Reshaping a minibinder for an anti-sigma factor antagonist

The target, an anti-sigma factor antagonist: MELSSKTEDQVRIVTVKDTRIDAAVAIEFKDAMRAATDDGPDLVVLDLAAVGFIDSSGLGAIVAAMKHLAPQRKLALAGLTPPVDKVFRLTRMDSVFSLYPTLDDARSALAT

The starting binder, 73 residues long: SEELEEALERLRKIEKKFAKFVKRLLKKTFEIEDDDEIIRYAKKNNKEFRRYLEEYQEIEEEIEELEEELEEN

Predicted complex (target, then binder):
Amino acid sequence: MELSSKTEDQVRIVTVKDTRIDAAVAIEFKDAMRAATDDGPDLVVLDLAAVGFIDSSGLGAIVAAMKHLAPQRKLALAGLTPPVDKVFRLTRMDSVFSLYPTLDDARSALAT
Amino acid sequence: SEELEEALERLRKIEKKFAKFVKRLLKKTFEIEDDDEIIRYAKKNNKEFRRYLEEYQEIEEEIEELEEELEEN
């Protein structure tokens, strides 16, 4: 599991380099996410543009990351590929997470 | 067609079940304090999660085939 991160305009952008967030990588993802957000600004965006698959292990790992950041720091998800977007739509994940279709949409929403 | 209408109803039912399953799953993960325990709990649910998603996709394919048959006739 490989993540990259950068800080841009008071936002920490964490990019997932792997194409799957599933049972095989869920713990590694959670640990890498903690390392990438150990410090930094209150706003964190997880860029999922490379991710084509998420299962319940992946959802659990994202929840764990969000809970670790709470209550001071906020997690948003951006870059929803068609398969992942479908899962999020079917499961009403927009009631749990701030979702943006693209990273640029997230940047626009957060830039003010 | 009656076959298409039945398949559409099955799709709606599986969609509701899947959404309810994931909502319950996530509610429980929010109640768990330990990060590794959250992931272990979520892993226990992967088989059921996959079953819902696969069943949904199978019904979608069935609907597409039925719609194609109606267009040919």

Two binder helices cover the site. The first lies against target Val63, Leu90, Thr91 and Met93, and its end hydrogen-bonds to target Lys67. The second runs from target Lys30 and Arg34, past Gly60 and the polar stretch Asp55 to Ser57, to Lys86. Nothing here is measured: all structures and binding effects are computational predictions. Each step makes substitutions in the running best, initially the starting binder, and is compared with it.

Step 1. Do isoleucine in place of Asn46 and leucine in place of Phe49 leave affinity intact? Prediction: No, it drops sharply. In the running best, Asn46 hydrogen-bonds to target Asp55, Ser56 and Ser57, while Phe49 rests against Asp55, Ser56 and Leu59. The variant has no reliable pose. A branched, greasy residue may suit this polar stretch poorly, and leucine may not replace the ring.

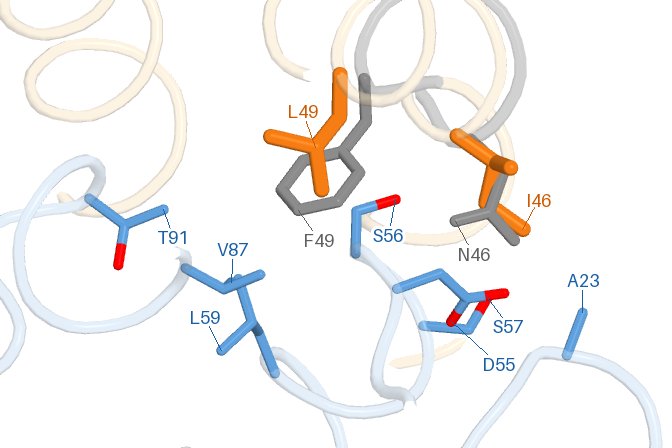
Ile46 and Leu49 near target Asp55, Ser56 and Leu59, with old side chains gray, new ones orange and target residues blue. Each close-up shows one of several predicted models, with close polar atoms joined by dashes; only those that persist from model to model count as bonds in the text.

Step 2. With histidine in place of Ile38, glutamine in place of Phe49 and methionine in place of Tyr56, do we lose affinity? Prediction: Yes, it falls steeply. The original residues cover target Gly60 and Ala64, Leu59, and Leu90, respectively. No dependable pose emerges, so the cause is uncertain, though position 49 again loses its ring.

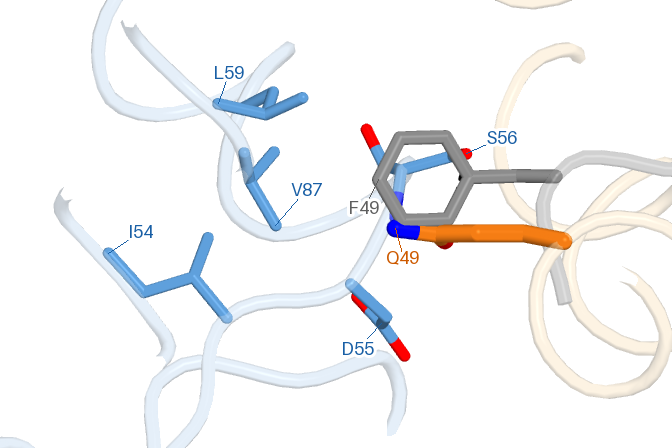
Glutamine in place of Phe49, near target Asp55, Ser56 and Leu59.

Step 3. Would skipping lysine in place of Phe18 with threonine in place of Leu25 mean missing a better binder? Prediction: No, binding declines greatly. Phe18 sits against target Leu90 and Thr91, whereas Leu25 only grazes target Ser56. The variant cannot be placed with confidence, but a charge on that largely nonpolar patch is a plausible cause.

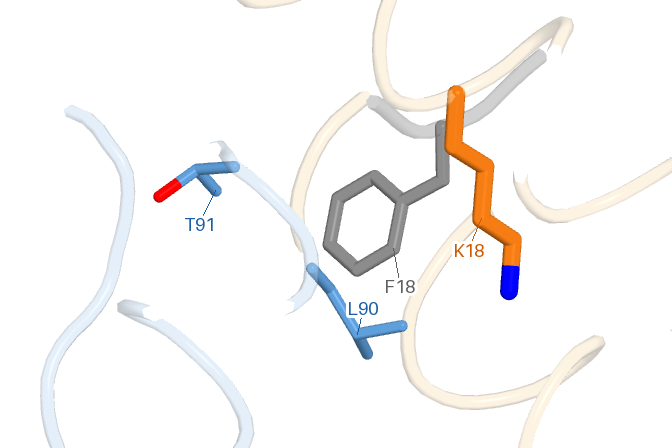
Lysine in place of Phe18, near target Leu90 and Thr91.

Step 4. If the binder carries histidine in place of both Asp35 and Lys43, does binding get stronger? Prediction: No, it stays about the same. His35 trades a salt bridge with target Arg34 for a hydrogen bond, and reaches target Lys67 and His68. His43 leaves target Ala23 and bonds to Ser57, which binder Asn46 releases. These exchanges may cancel, and neither is carried forward.

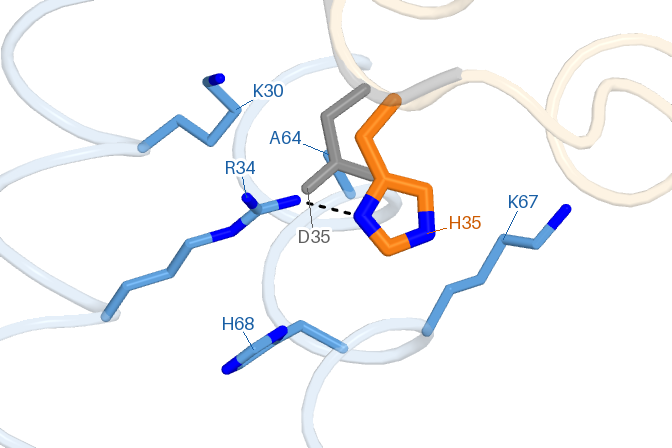
Histidine in place of Asp35, near target Arg34, Lys67 and His68.

Step 5. If we swap in methionine in place of Ala19, aspartate in place of Phe30 and tryptophan in place of Ile38, does the binder hold on differently? Prediction: Yes, it loses much of its hold. Met19 reaches target Arg92 and Asp30 forms a salt bridge with target Lys67, but Phe30's packing against target Val63, Met66 and Val96 disappears. Trp38 keeps only Gly60 of isoleucine's partners. The new charge pair probably cannot repay the lost nonpolar contact.

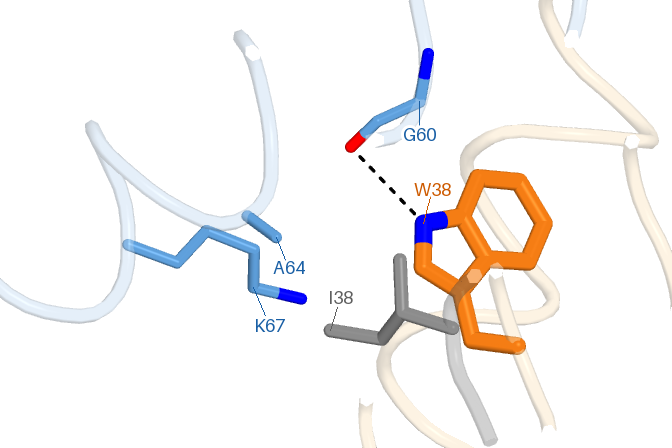
Tryptophan in place of Ile38, near target Gly60, Ala64 and Lys67.

Step 6. Is affinity likely to rise or fall with tyrosine in place of Phe18, lysine in place of Ala42 and valine in place of Glu60? Prediction: Likely to fall a long way. Tyr18 makes no lasting contact, and Val60 gives up the salt bridge to target Lys86. Lys42 presses against target Ser56 and Gly60, and the backbone hydrogen bonds from binder positions 42 and 46 to Ser56 vanish. Crowding may contribute, though no substitution is isolated.

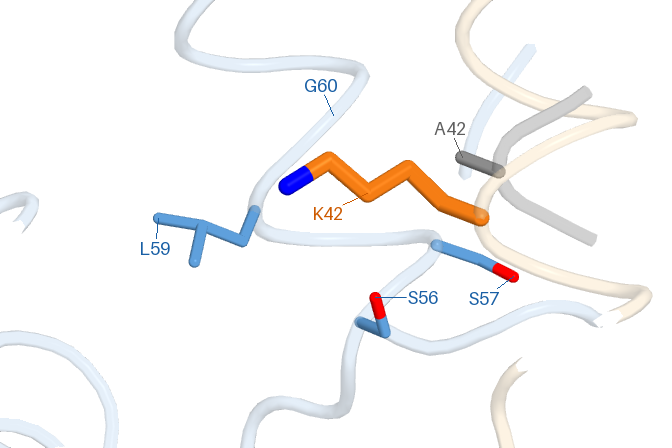
Lysine in place of Ala42, near target Ser56 and Gly60.

Step 7. Do arginine in place of Ala19, phenylalanine in place of Thr29 and glycine in place of Ala42 leave affinity intact? Prediction: It actually increases. Arg19 hydrogen-bonds to the backbone of target Leu90, despite the like charge of nearby Arg92. Phe29 keeps the backbone bond to target Lys67 and adds packing on Leu59, Gly60 and Val63. Gly42 retains its bond to target Ser56, while binder Lys43 gains one to Ser57, perhaps through a closer approach. The three share the credit and enter the running best.

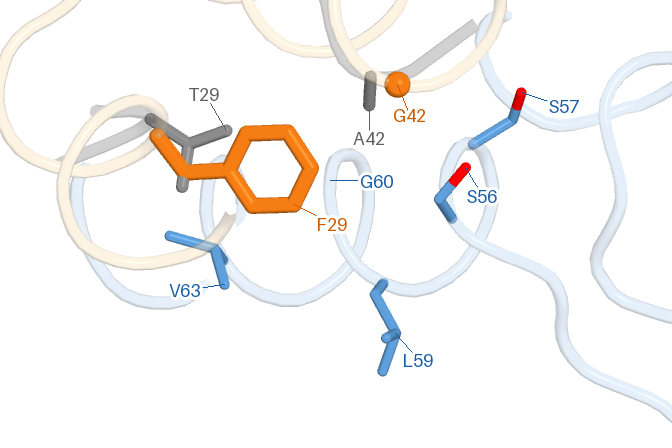
Phe29 and Gly42, replacing threonine and alanine, near target Ser56, Leu59, Gly60 and Val63.

Step 8. With glutamate in place of Arg12 and valine in place of Ile38, do we lose affinity? Prediction: No, it is roughly kept. Position 12 has no lasting target contact either way. The shorter Val38 still touches target Gly60 but leaves Ala64 and Lys67, contacts that seem dispensable here. The running best is unchanged.

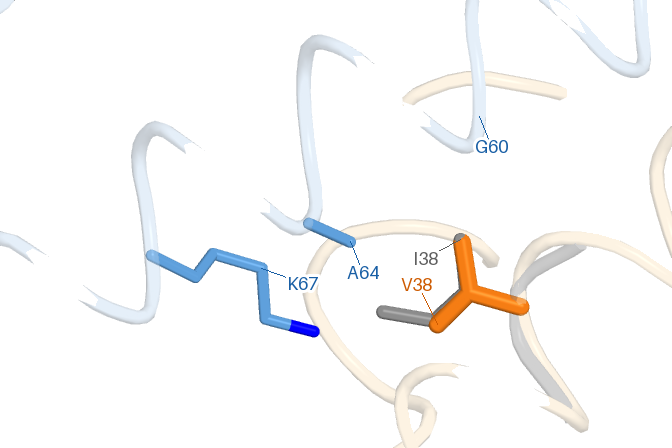
Valine in place of Ile38, near target Gly60, Ala64 and Lys67.

Step 9. Would passing over serine in place of Asp36 with alanine in place of Asn45 mean missing a better binder? Prediction: No, it binds about the same. Ser36 loses the salt bridge to target Lys30, and position 45 merely brushes target Ser56 before and after. The bridge may be worth little because water competes for the charges. Neither substitution is retained.

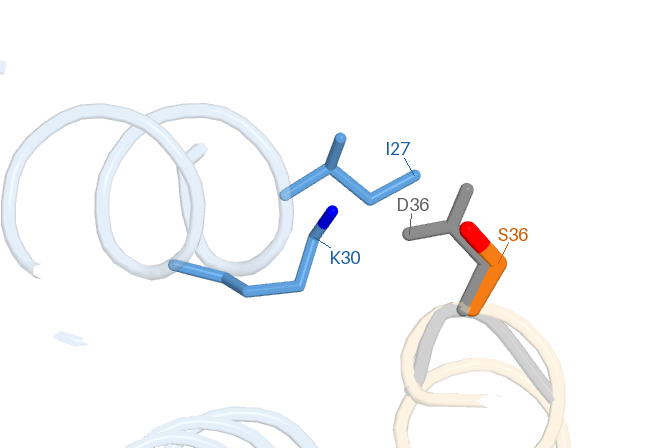
Serine in place of Asp36, near target Lys30.

Step 10. If the binder carries glutamine in place of both Arg19 and Asn46, does binding get stronger? Prediction: No, it stays much the same. Gln19 preserves the bond to target Leu90's backbone without the like charge beside Arg92. Gln46 bonds only to target Asp55, suggesting that asparagine's wider network is not essential. The running best stands.

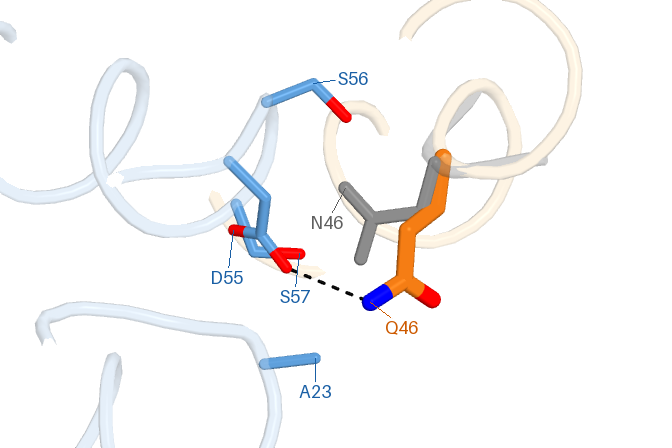
Glutamine in place of Asn46, near target Asp55, Ser56 and Ser57.

Step 11. If we swap in alanine in place of Asn46 and tyrosine in place of Phe49, does the binder hold on differently? Prediction: Yes, it holds on better. Ala46 keeps only the backbone bond to target Ser56. Tyr49 preserves the ring's packing and adds a hydrogen bond to the backbone of target Ile54, a partner suited to its hydroxyl. Binder Phe18, Val22 and Leu26 gain contact with target Val87, Met93 and Val96, respectively, suggesting a better overall fit. The pair joins the running best, their separate contributions unknown.

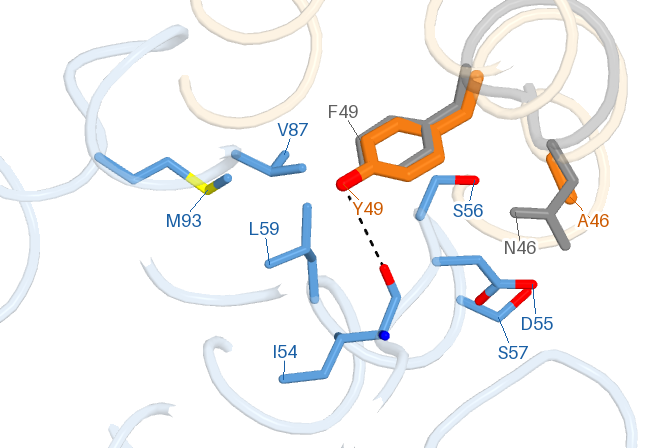
Ala46 and Tyr49, replacing asparagine and phenylalanine, near target Ile54, Asp55 and Ser56.

Step 12. Is affinity likely to rise or fall with valine in place of Ile39 and aspartate in place of Glu60? Prediction: Likely neither. Val39 still meets target Ala26, Ile27, Lys30 and Ala61, and Asp60 still pairs with target Lys86. Both shorter side chains preserve the original chemistry, but neither is adopted.

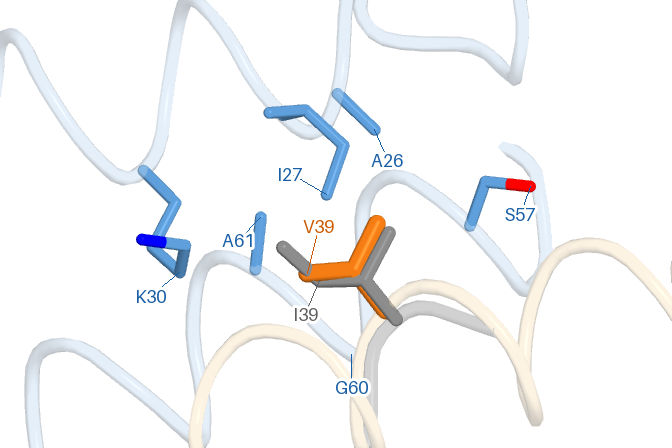
Valine in place of Ile39, near target Ala26, Ile27 and Ala61.

Step 13. Do asparagine in place of Arg19, aspartate in place of Ile32 and valine in place of Ile38 leave affinity intact? Prediction: No, it drops. Asn19 loses target Leu90's backbone and Arg92, perhaps lacking the reach of arginine or glutamine. Asp32 keeps the backbone bond to target Lys67, and Val38 touches only Gly60. Binder Val22 and Leu26 also leave target Met93. Since Val38 is tolerated in step 8, the other two are likelier causes.

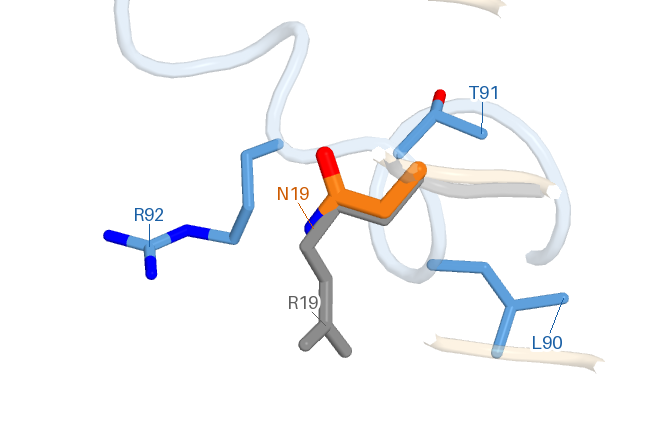
Asparagine in place of Arg19, near target Leu90, Thr91 and Arg92.

Step 14. With glutamine in place of Lys23 and valine in place of Ile38, do we lose affinity? Prediction: No, it holds about level. Unlike lysine, Gln23 hydrogen-bonds to target Ser95 and the backbone of Thr91 and Arg92. Val38 again sheds contacts, and binder Leu26 leaves target Met93, possibly offsetting those bonds. The running best stays.

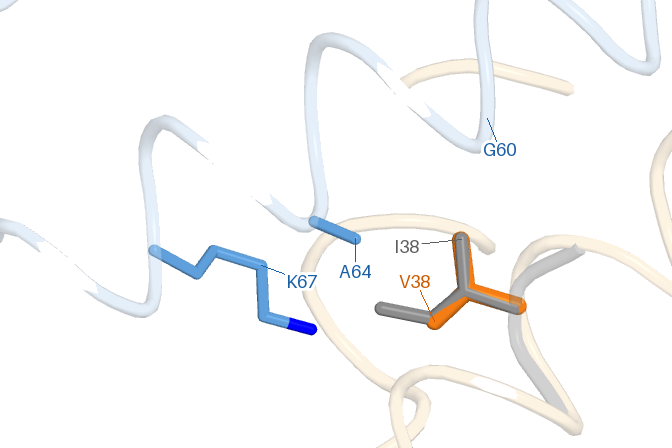
Valine in place of Ile38, beside target Gly60, Ala64 and Lys67.

Step 15. Would leaving out tyrosine in place of Phe18, aspartate in place of Ile39 and methionine in place of Tyr56 mean missing a better binder? Prediction: No, binding is similar. Tyr18 keeps the packing on target Val87 and Thr91, so tyrosine can fit here, despite step 6. Asp39 still touches target Ile27 and gains a salt bridge with Lys30, perhaps compensating for lost packing. Met56 scarcely reaches target Leu90. None is kept.

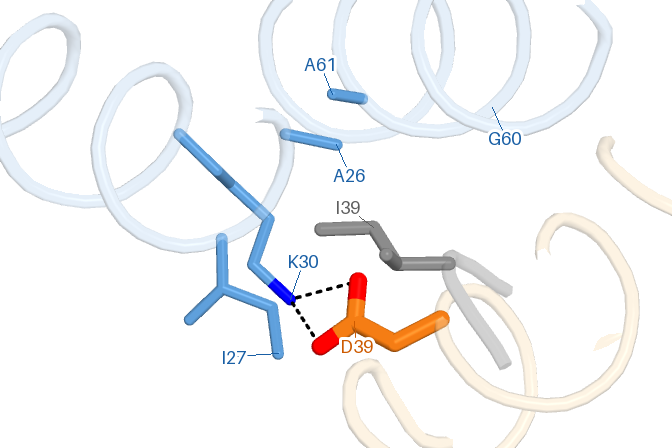
Aspartate in place of Ile39, near target Ile27 and Lys30.

Step 16. If the binder carries isoleucine in place of Phe29, aspartate in place of Gly42 and phenylalanine in place of Leu53, does binding get stronger? Prediction: No, it weakens greatly. The variant has no credible pose to explain this. Ile29 removes the ring lying over target Gly60, Asp42 may crowd target Ser56, and position 53 grows where leucine already touches target Phe53.

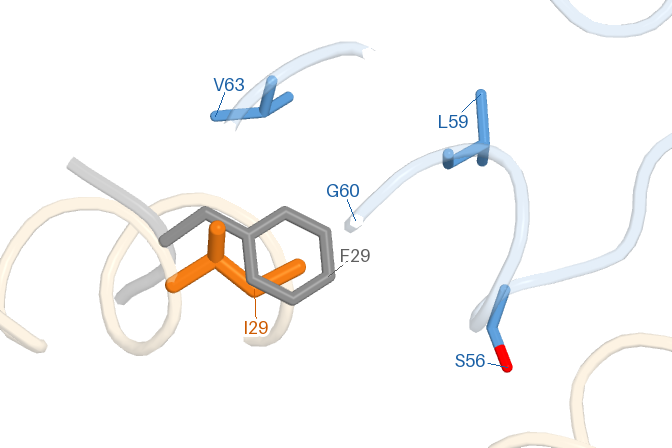
Isoleucine in place of Phe29, near target Leu59, Gly60 and Val63.

The best design overall comes from step 11. It carries Arg19, Phe29, Gly42, Ala46 and Tyr49, has a confidently modelled interface, and is predicted to bind far better than the start.

Its sequence: SEELEEALERLRKIEKKFRKFVKRLLKKFFEIEDDDEIIRYGKKNAKEYRRYLEEYQEIEEEIEELEEELEEN

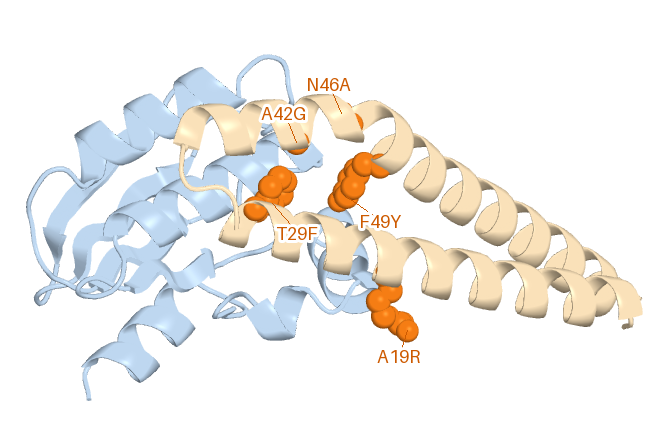
The whole final complex, with the target pale blue, the binder pale orange and side chains that differ from the start as orange spheres.

For this target, the predictions favor aromatic rings on the nonpolar surface: binder position 18 against target Val87 and Thr91, 29 against Leu59, Gly60 and Val63, and 30 against Val63, Met66 and Val96. Binder Val22 and Leu26 extend this cover over target Met93. Beside target Ile54 to Ser57, they favor glycine at binder position 42, alanine at 46 paired with tyrosine at 49, and intact backbone hydrogen bonds to Ser56. Binder position 19 suits a long hydrogen-bond donor that reaches target Leu90's backbone, and 38 suits isoleucine or valine. Binder positions 35, 36 and 39 are more forgiving, and either acid at 60 pairs with target Lys86.

The predictions discourage charges at binder positions 18, 30 and 42, large rings at 38, and losing the ring at 49, although each warning rests on substitutions made in combination.